User: What surface does this nanobody cover on its target, a nitroreductase domain-containing protein from Fibrobacter?

Target: MKLKTFLALALACCTFAFATAKPELAKTIKFDAPPKALKTDVMDALQNRKSAQGFTEKVVSYKEIGNILWAANGINRPETGHRTAPSALNKQDVDLYVFTTQAAYKYDPKAHAMNLVVEGDNRALFTERMKTPVIILLVSDVSKFTRGDAESQKMTGAMDAGIVSENISIYCAGAKIDTRVRASMDKTGLQKLLGLNEKQIPMLNHAVGYEK

Starting nanobody: EVQLLESGGGEVQPGGSLRLSCAASGFRLKFNFVSWYRQAPGKQREWVSTILVMDGTQYAESVKGRFTISRDNAKNTLYLQMSSLRAEDTAVYYCAKPEKNNYVGFKKASDMAYWGQGTLVTVKP

Predicted complex (target, then binder):
């Protein structure tokens, strides 16, 4: 059967098979603009911030993921491209990846979207023990630094990742989303999975979800 | 439906070269791991090579430096360029895909969910 004829017959057959087939994941998930305000203020967020001890299976919506990513390291000055997180010499070295049960995505601050990188559930690379619905990975691309030796550049990237991480923690506290930052993970496995080189260094990860 | 179709096998002298192709449908190669396996007569299927996203590659020790895995995402086609072929490379070559892109399990034949029909490579003694 020729390809064109097969496609026509497949459409007729696919109405029944469609109920059993997995839908293709979107290449890009665009986010709505972040909210202008939360009901809590920064002092309430700081007072309530804590490290989650465990998570339910409650879904973290794409709306909340987009808000967290923007708070972490989004563009808040469109005219200049400056970010919500400062970075050494404004090198903007920290990239964000989102791991779900279905795929890993990379945040695109310019588009305020996340792009599909790899299909499948790869949360095991974070030595996951909490049944965490979403993990946000912070990767520093230390190749963006023009000063210092390799070790000092790695330290600078870790400091920049720490700043991004605390934006996540404070935003989540204000938004009533639970999170825990961790440094433990399979860094080499993540680099292979995401196609990163040795200068793109996994620094921190945030478990994100809702506590019991 | 996931389908994998190998081609490019044939007969070759020692030291020769072949390029195998695997046409994939029902999923996108760009966002998935896909592997080459081979099965010599009387042997179990053995892992040969895997391509990861962003063109990351891994090879079995027995083929490292002689085989190159690649893909064309626009054609949704996986390749295996084989060079410096030896008699022990004689096998049926398969492309294979796991059900899920679980990094930990891609080197075991038992973790593969989808297989092609295979293409025979014969290296003369």
């Amino acid at each position: 059967m020729k390809l064109k004829t097969f496609l026509a017959l497949a459409l007729a057959c696919c109405t029944f098979a469609f109920a059993t087939a997995k839908p293709e994941l979107a290449k890009t998930i665009k986010f709505d603009a972040p909210p202008k305000a939360l009901k809590t203020d920064v002092m309430d967020a700081l007072q309530n911030r804590k490290s989650a001890q465990g998570f339910t299976e409650k879904v973290v919506s794409y709306k909340e993921i987009g808000n967290i990513l923007w708070a972490a390291n989004g563009i808040n000055r469109p005219e200049t491209g400056h970010r919500t997180a400062p970075s050494a010499l404004n090198k903007q070295d920290v990239d964000l990846y989102v791991f779900t049960t279905q795929a890993a995505y990379k945040y695109d601050p310019k588009a305020h979207a996340m792009n599909l990188v790899v299909e499948g559930d790869n949360r095991a690379l974070f030595t996951e023990r909490m049944k965490t619905p979403v993990i946000i990975l912070l990767v520093s691309d230390v190749s963006k630094f023009t000063r210092g030796d390799a070790e000092s550049q790695k330290m600078t990237g870790a400091m920049d990742a720490g700043i991004v991480s605390e934006n996540i923690s404070i935003y989540c506290a204000g938004a009533k989303i639970d999170t825990r930052v961790r440094a433990s993970m399979d860094k080499t496995g993540l680099q292979k999975l995401l196609g990163l080189n040795e200068k793109q260094i996994p620094m921190l990860n945030h478990a994100v979800g809702y506590e019991k | 439906e996931v389908q994998l179709l190998e081609s490019g096998g044939g007969e070759v002298q020692p030291g020769g070269s072949l390029r195998l192709s695997c046409a994939a449908s029902g999923f996108r190669l760009k966002f998935n791991f896909v592997s080459w396996y081979r099965q010599a007569p009387g042997k179990q299927r053995e892992w040969v090579s895997t391509i990861l996203v962003m063109d990351g590659t891994q090879y079995a020790e027995s083929v490292k430096g002689r085989f190159t895995i690649s893909r064309d995402n626009a054609k949704n086609t996986l390749y295996l360029q084989m060079s410096s072929l030896r008699a022990e490379d004689t096998a049926v070559y398969y492309c294979a895909k796991p059900e899920k892109n679980n990094y930990v399990g891609f080197k075991k034949a038992s973790d593969m969910a989808y297989w092609g029909q295979g293409t025979l490579v014969t290296v003369k003694p």

Advisor: It covers a largely hydrophobic strand and neighboring helical surface, bordered by loops and charged side chains. The structures and binding outcomes described here are all computed, not measured. Numbering runs sequentially along each chain, without an antibody scheme.

User: What does swapping the binder's arginine 28 to threonine do?

Advisor: Arg28, in CDR1, forms salt bridges with target Glu24 and Glu119 and a hydrogen bond to the Leu25 backbone. The swap is a predicted loss, so the start stands. No reliable bound arrangement emerges, perhaps because those glutamates lose their positive partner.

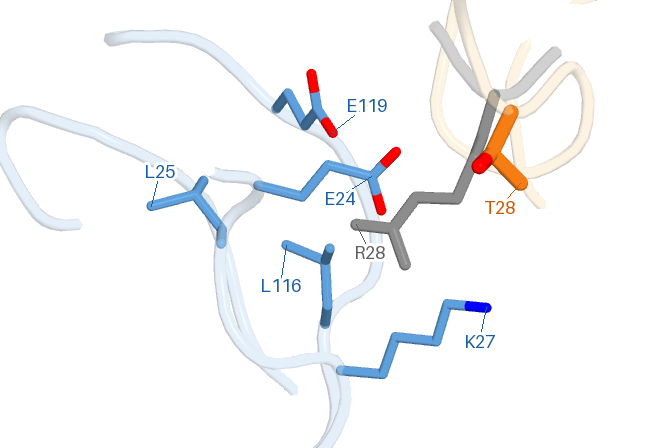
Arginine 28 to threonine, with the old side chain gray, the new one orange, and target residues including Glu24 and Glu119 blue. In every panel, a dashed line is a polar contact in that particular model; some don't hold up in repeat predictions, and the text doesn't count them.

User: And valine 104 to tyrosine?

Advisor: Val104, in CDR3, has no consistent target contact. This is a large predicted gain and becomes the best design so far. Tyr104 lies against target Ala124 and Leu125 and hydrogen-bonds to Asp186, apparently spanning a gap that valine cannot.

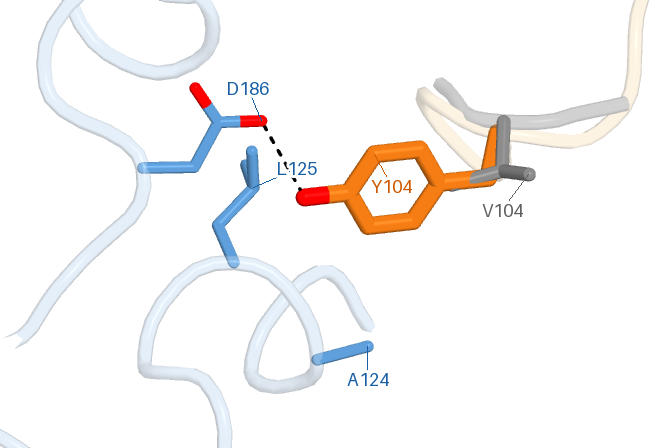
Valine 104 to tyrosine, with target Ala124, Leu125 and Asp186.

User: Next door, tyrosine 103 to valine?

Advisor: Tyr103 rests on target Leu125, Gly189 and Lys192, and its backbone hydrogen-bonds to Asn122. The variant is expected to be a stronger binder and is carried forward. Val103 meets target Gly189, Lys192 and Leu193, while binder Asn101 gains a backbone bond to Asn122. A compact hydrophobic group may fit this helix better.

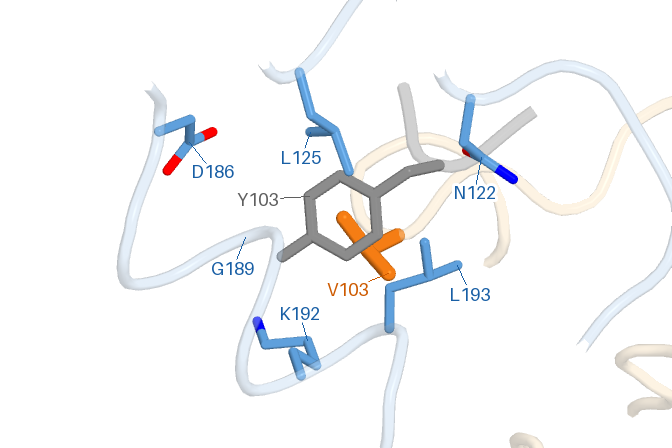
Tyrosine 103 to valine, with target Gly189, Lys192 and Leu193.

User: How about tyrosine 104 to isoleucine?

Advisor: Tyr104 now leans on target Asp186 and hydrogen-bonds to it. A large predicted loss follows, so tyrosine stays. The binder cannot be placed with confidence, plausibly because isoleucine lacks both the reach and the hydroxyl.

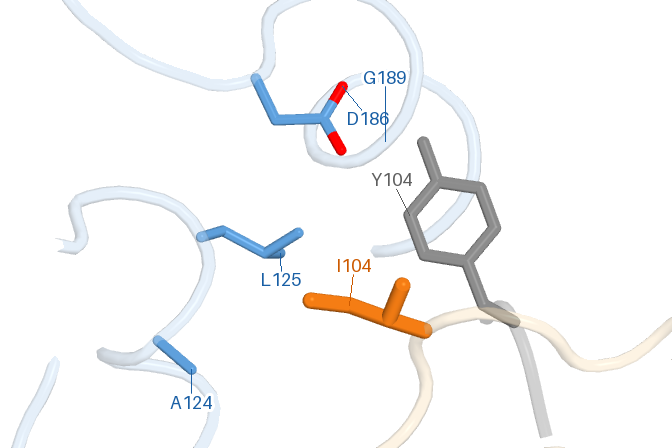
Tyrosine 104 to isoleucine, with target Leu125 and Asp186.

User: What if one round combines methionine 54 to serine and asparagine 101 to tyrosine?

Advisor: Met54, in CDR2, touches target Val117 and Leu194. Asn101, in CDR3, contacts target Val118 and hydrogen-bonds with Glu119 and Asn122. The pair is expected to make a much weaker binder and is dropped. No dependable complex emerges. Lost packing or crowding by the new ring could be responsible, but neither swap is isolated.

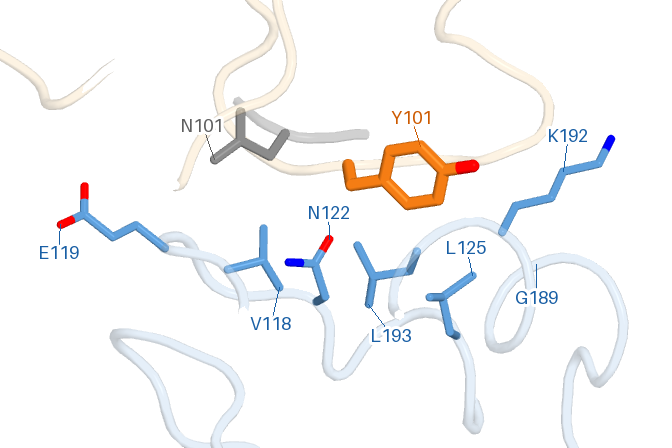
Asparagine 101 to tyrosine, with target Val118, Glu119 and Asn122.

User: Tyrosine 104 to aspartate?

Advisor: This replaces the hydrogen-bond partner of target Asp186. The predicted loss is large, and tyrosine remains. Asp104 puts a negative charge beside that target carboxylate, probably adding repulsion to the missing bond.

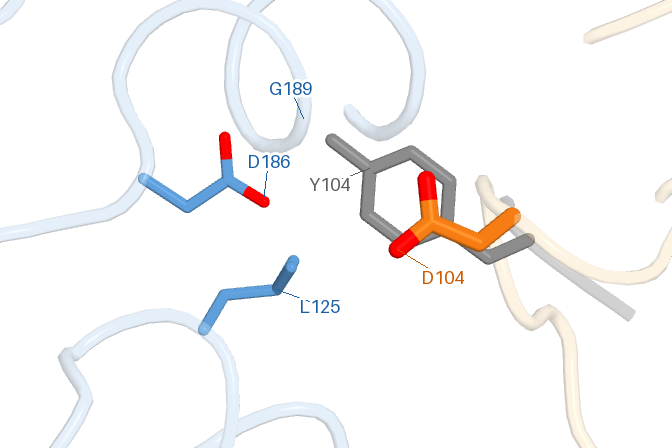
Tyrosine 104 to aspartate, with target Leu125, Asp186 and Gly189.

User: What about asparagine 102 to serine?

Advisor: Asn102, in CDR3, only grazes target Asn122. Predicted binding is essentially unchanged, and the swap is not kept. Serine makes the same glancing contact, suggesting that neither side chain contributes much.

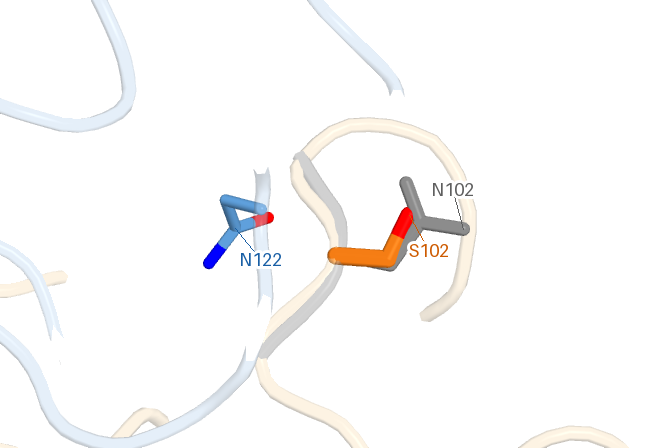
Asparagine 102 to serine, with target Asn122.

User: And phenylalanine 31 to leucine together with valine 103 to glutamine?

Advisor: Phe31, in CDR1, nestles against target Lys27, Leu116, Val117 and Glu119, pairing backbones with the last. Val103 sits on target Gly189, Lys192 and Leu193. This round brings a large predicted loss and is discarded. The bound position becomes uncertain. Losing the ring, putting a polar group on the helix, or both could explain it.

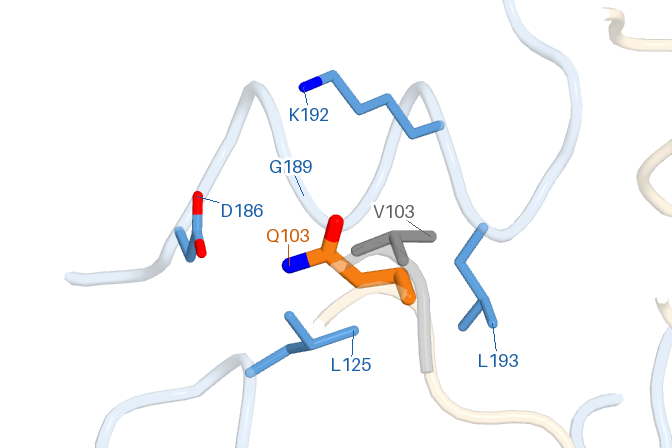
Valine 103 to glutamine, with target Gly189, Lys192 and Leu193.

User: What happens with lysine 30 to glutamate plus glutamine 58 to glutamate?

Advisor: Lys30, in CDR1, just brushes target Val117, and Gln58, in CDR2, hardly reaches target Lys192. Together the swaps give a predicted gain and the best design so far. Glu30 forms a salt bridge with target Lys27, and Glu58 another with target Lys192. Complementary charge probably helps, though this round cannot divide the credit.

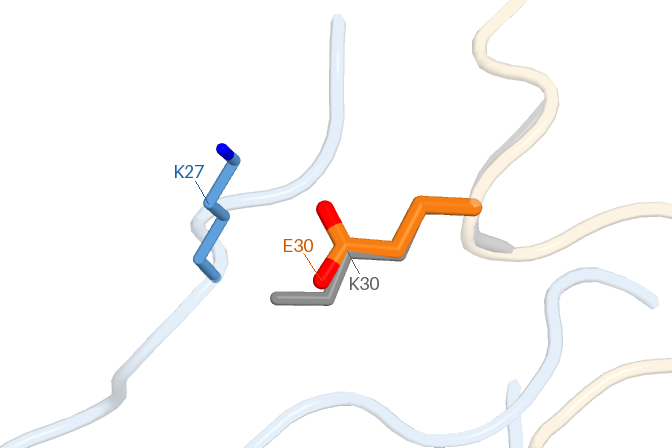
Lysine 30 to glutamate, with target Lys27.

User: Tyrosine 104 to methionine?

Advisor: Tyr104 still holds its hydrogen bond to target Asp186. The variant is expected to be a much weaker binder and is set aside. Methionine only skims that aspartate, so a long, flexible chain seems no substitute.

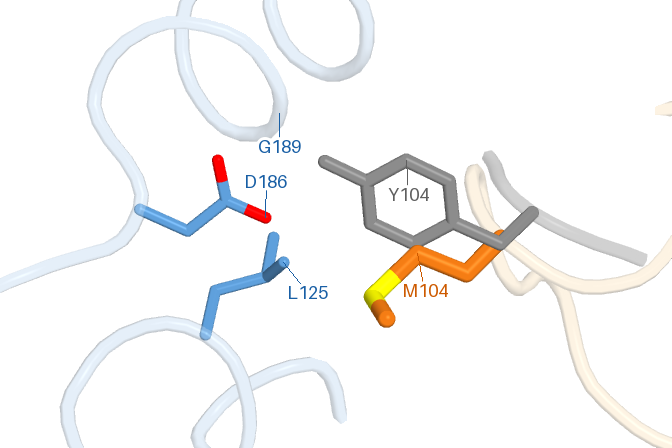
Tyrosine 104 to methionine, with target Leu125, Asp186 and Gly189.

User: How does glutamate 58 to valine fare?

Advisor: Glu58 pairs with target Lys192. Replacing it is a predicted loss, so glutamate stays. Valine finds no lasting contact, which suggests that this salt bridge contributes on its own.

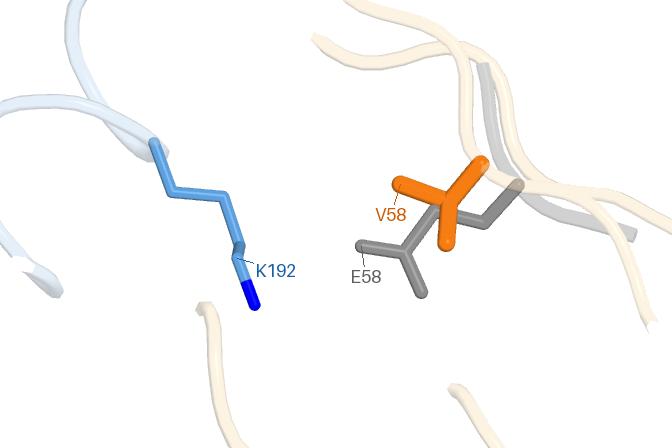
Glutamate 58 to valine, with target Lys192.

User: And arginine 28 to threonine with valine 103 to glycine?

Advisor: Arg28 bridges target Glu24 and Glu119, while Val103 covers target Gly189, Lys192 and Leu193. The result is a large predicted loss, and neither swap is kept. Thr28 scarcely meets the glutamates, Gly103 only grazes target Lys192, and binder Leu52 loses contact with that lysine. Both charge pairing and packing probably suffer, in unknown proportions.

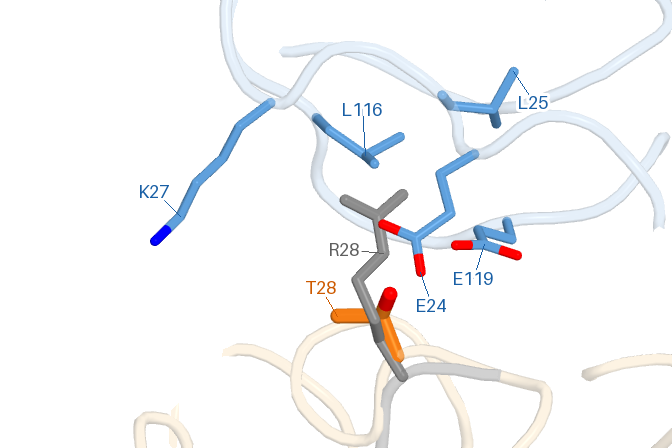
Arginine 28 to threonine, with target Glu24, Leu25 and Glu119.

User: What about tyrosine 104 to phenylalanine?

Advisor: This removes just the hydroxyl that bonds to target Asp186. A much weaker binder is expected, so tyrosine is retained. Phe104 settles against target Leu125 instead, implying that the ring alone is insufficient and the hydrogen bond matters.

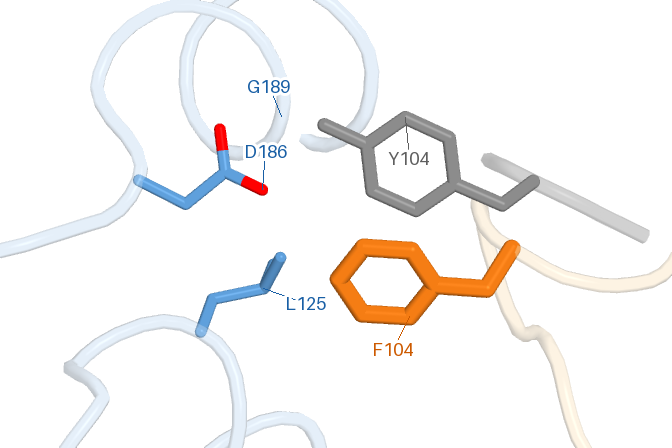
Tyrosine 104 to phenylalanine, with target Leu125, Asp186 and Gly189.

User: Asparagine 32 to lysine?

Advisor: Asn32, in CDR1, lies against target Glu119. The swap is a large predicted loss and is dropped. Lys32 adds a salt bridge to that glutamate, while binder Asn101 loses its backbone bond to target Asn122. CDR3 may be disturbed, but the contacts do not fully explain so large an effect.

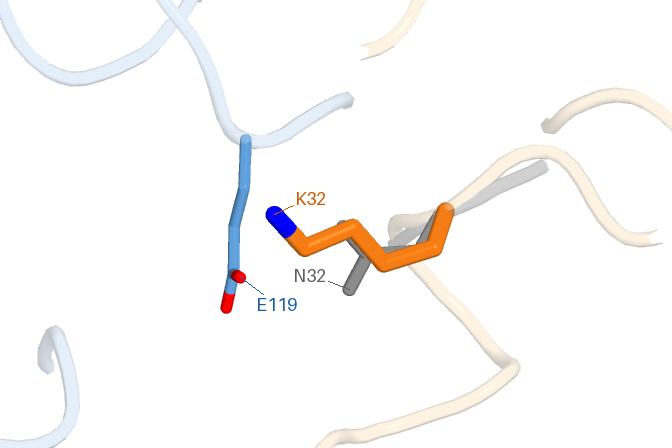
Asparagine 32 to lysine, with target Glu119.

User: And arginine 28 to threonine alongside methionine 54 to arginine?

Advisor: Arg28 pairs with target Glu24 and Glu119, and Met54 rests on target Leu194. Predicted binding stays about level, so the best design so far stands. Thr28 loses the salt bridges. Arg54 hydrogen-bonds to target Tyr97 and the Leu194 backbone, though near the target's positive Lys106. The new bonds may offset the lost ones, but Arg54 is never tested alone.

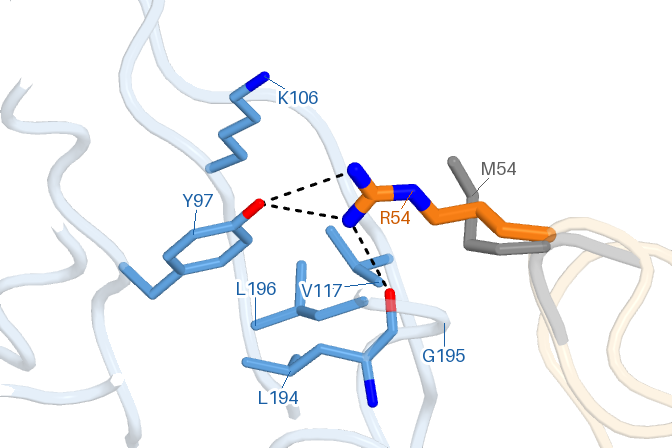
Methionine 54 to arginine, with target Tyr97, Lys106 and Leu194.

User: Which design is best overall?

Advisor: The one combining lysine 30 to glutamate, glutamine 58 to glutamate, tyrosine 103 to valine and valine 104 to tyrosine. It is expected to be a much stronger binder than the start, with a confidently modelled interface.

Its sequence: EVQLLESGGGEVQPGGSLRLSCAASGFRLEFNFVSWYRQAPGKQREWVSTILVMDGTEYAESVKGRFTISRDNAKNTLYLQMSSLRAEDTAVYYCAKPEKNNVYGFKKASDMAYWGQGTLVTVKP

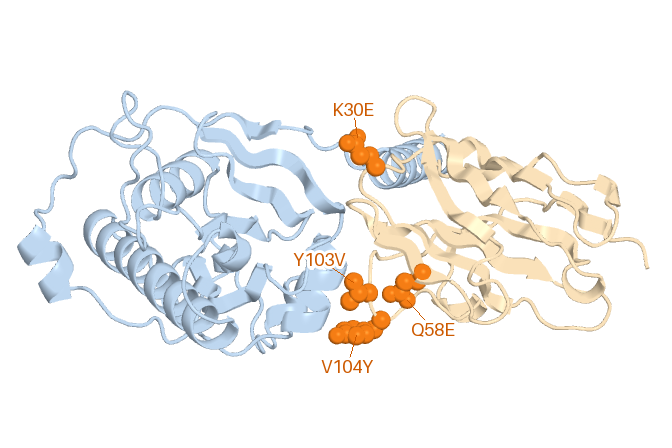
The final complex, with the target pale blue, the binder pale orange, and side chains that differ from the start as orange spheres.

User: So what does this target want from a binder?

Advisor: The predictions most clearly favor tyrosine at binder position 104, with its hydroxyl reaching target Asp186. They prefer compact, hydrophobic valine at 103 against the helix. They also favor complementary charges: Arg28 facing target Glu24 and Glu119, Glu58 facing target Lys192 and, less certainly, Glu30 facing target Lys27.

The binder's aromatic Phe31 and small, polar Asn101 appear to hold the target strand, although both are changed only in paired swaps. Binder position 102 tolerates serine, and 54 may accept arginine.

The predictions argue against nonpolar or acidic replacements for Tyr104, against removing the charge at 28 or 58 without compensation, and against lysine at 32, even though it forms a salt bridge.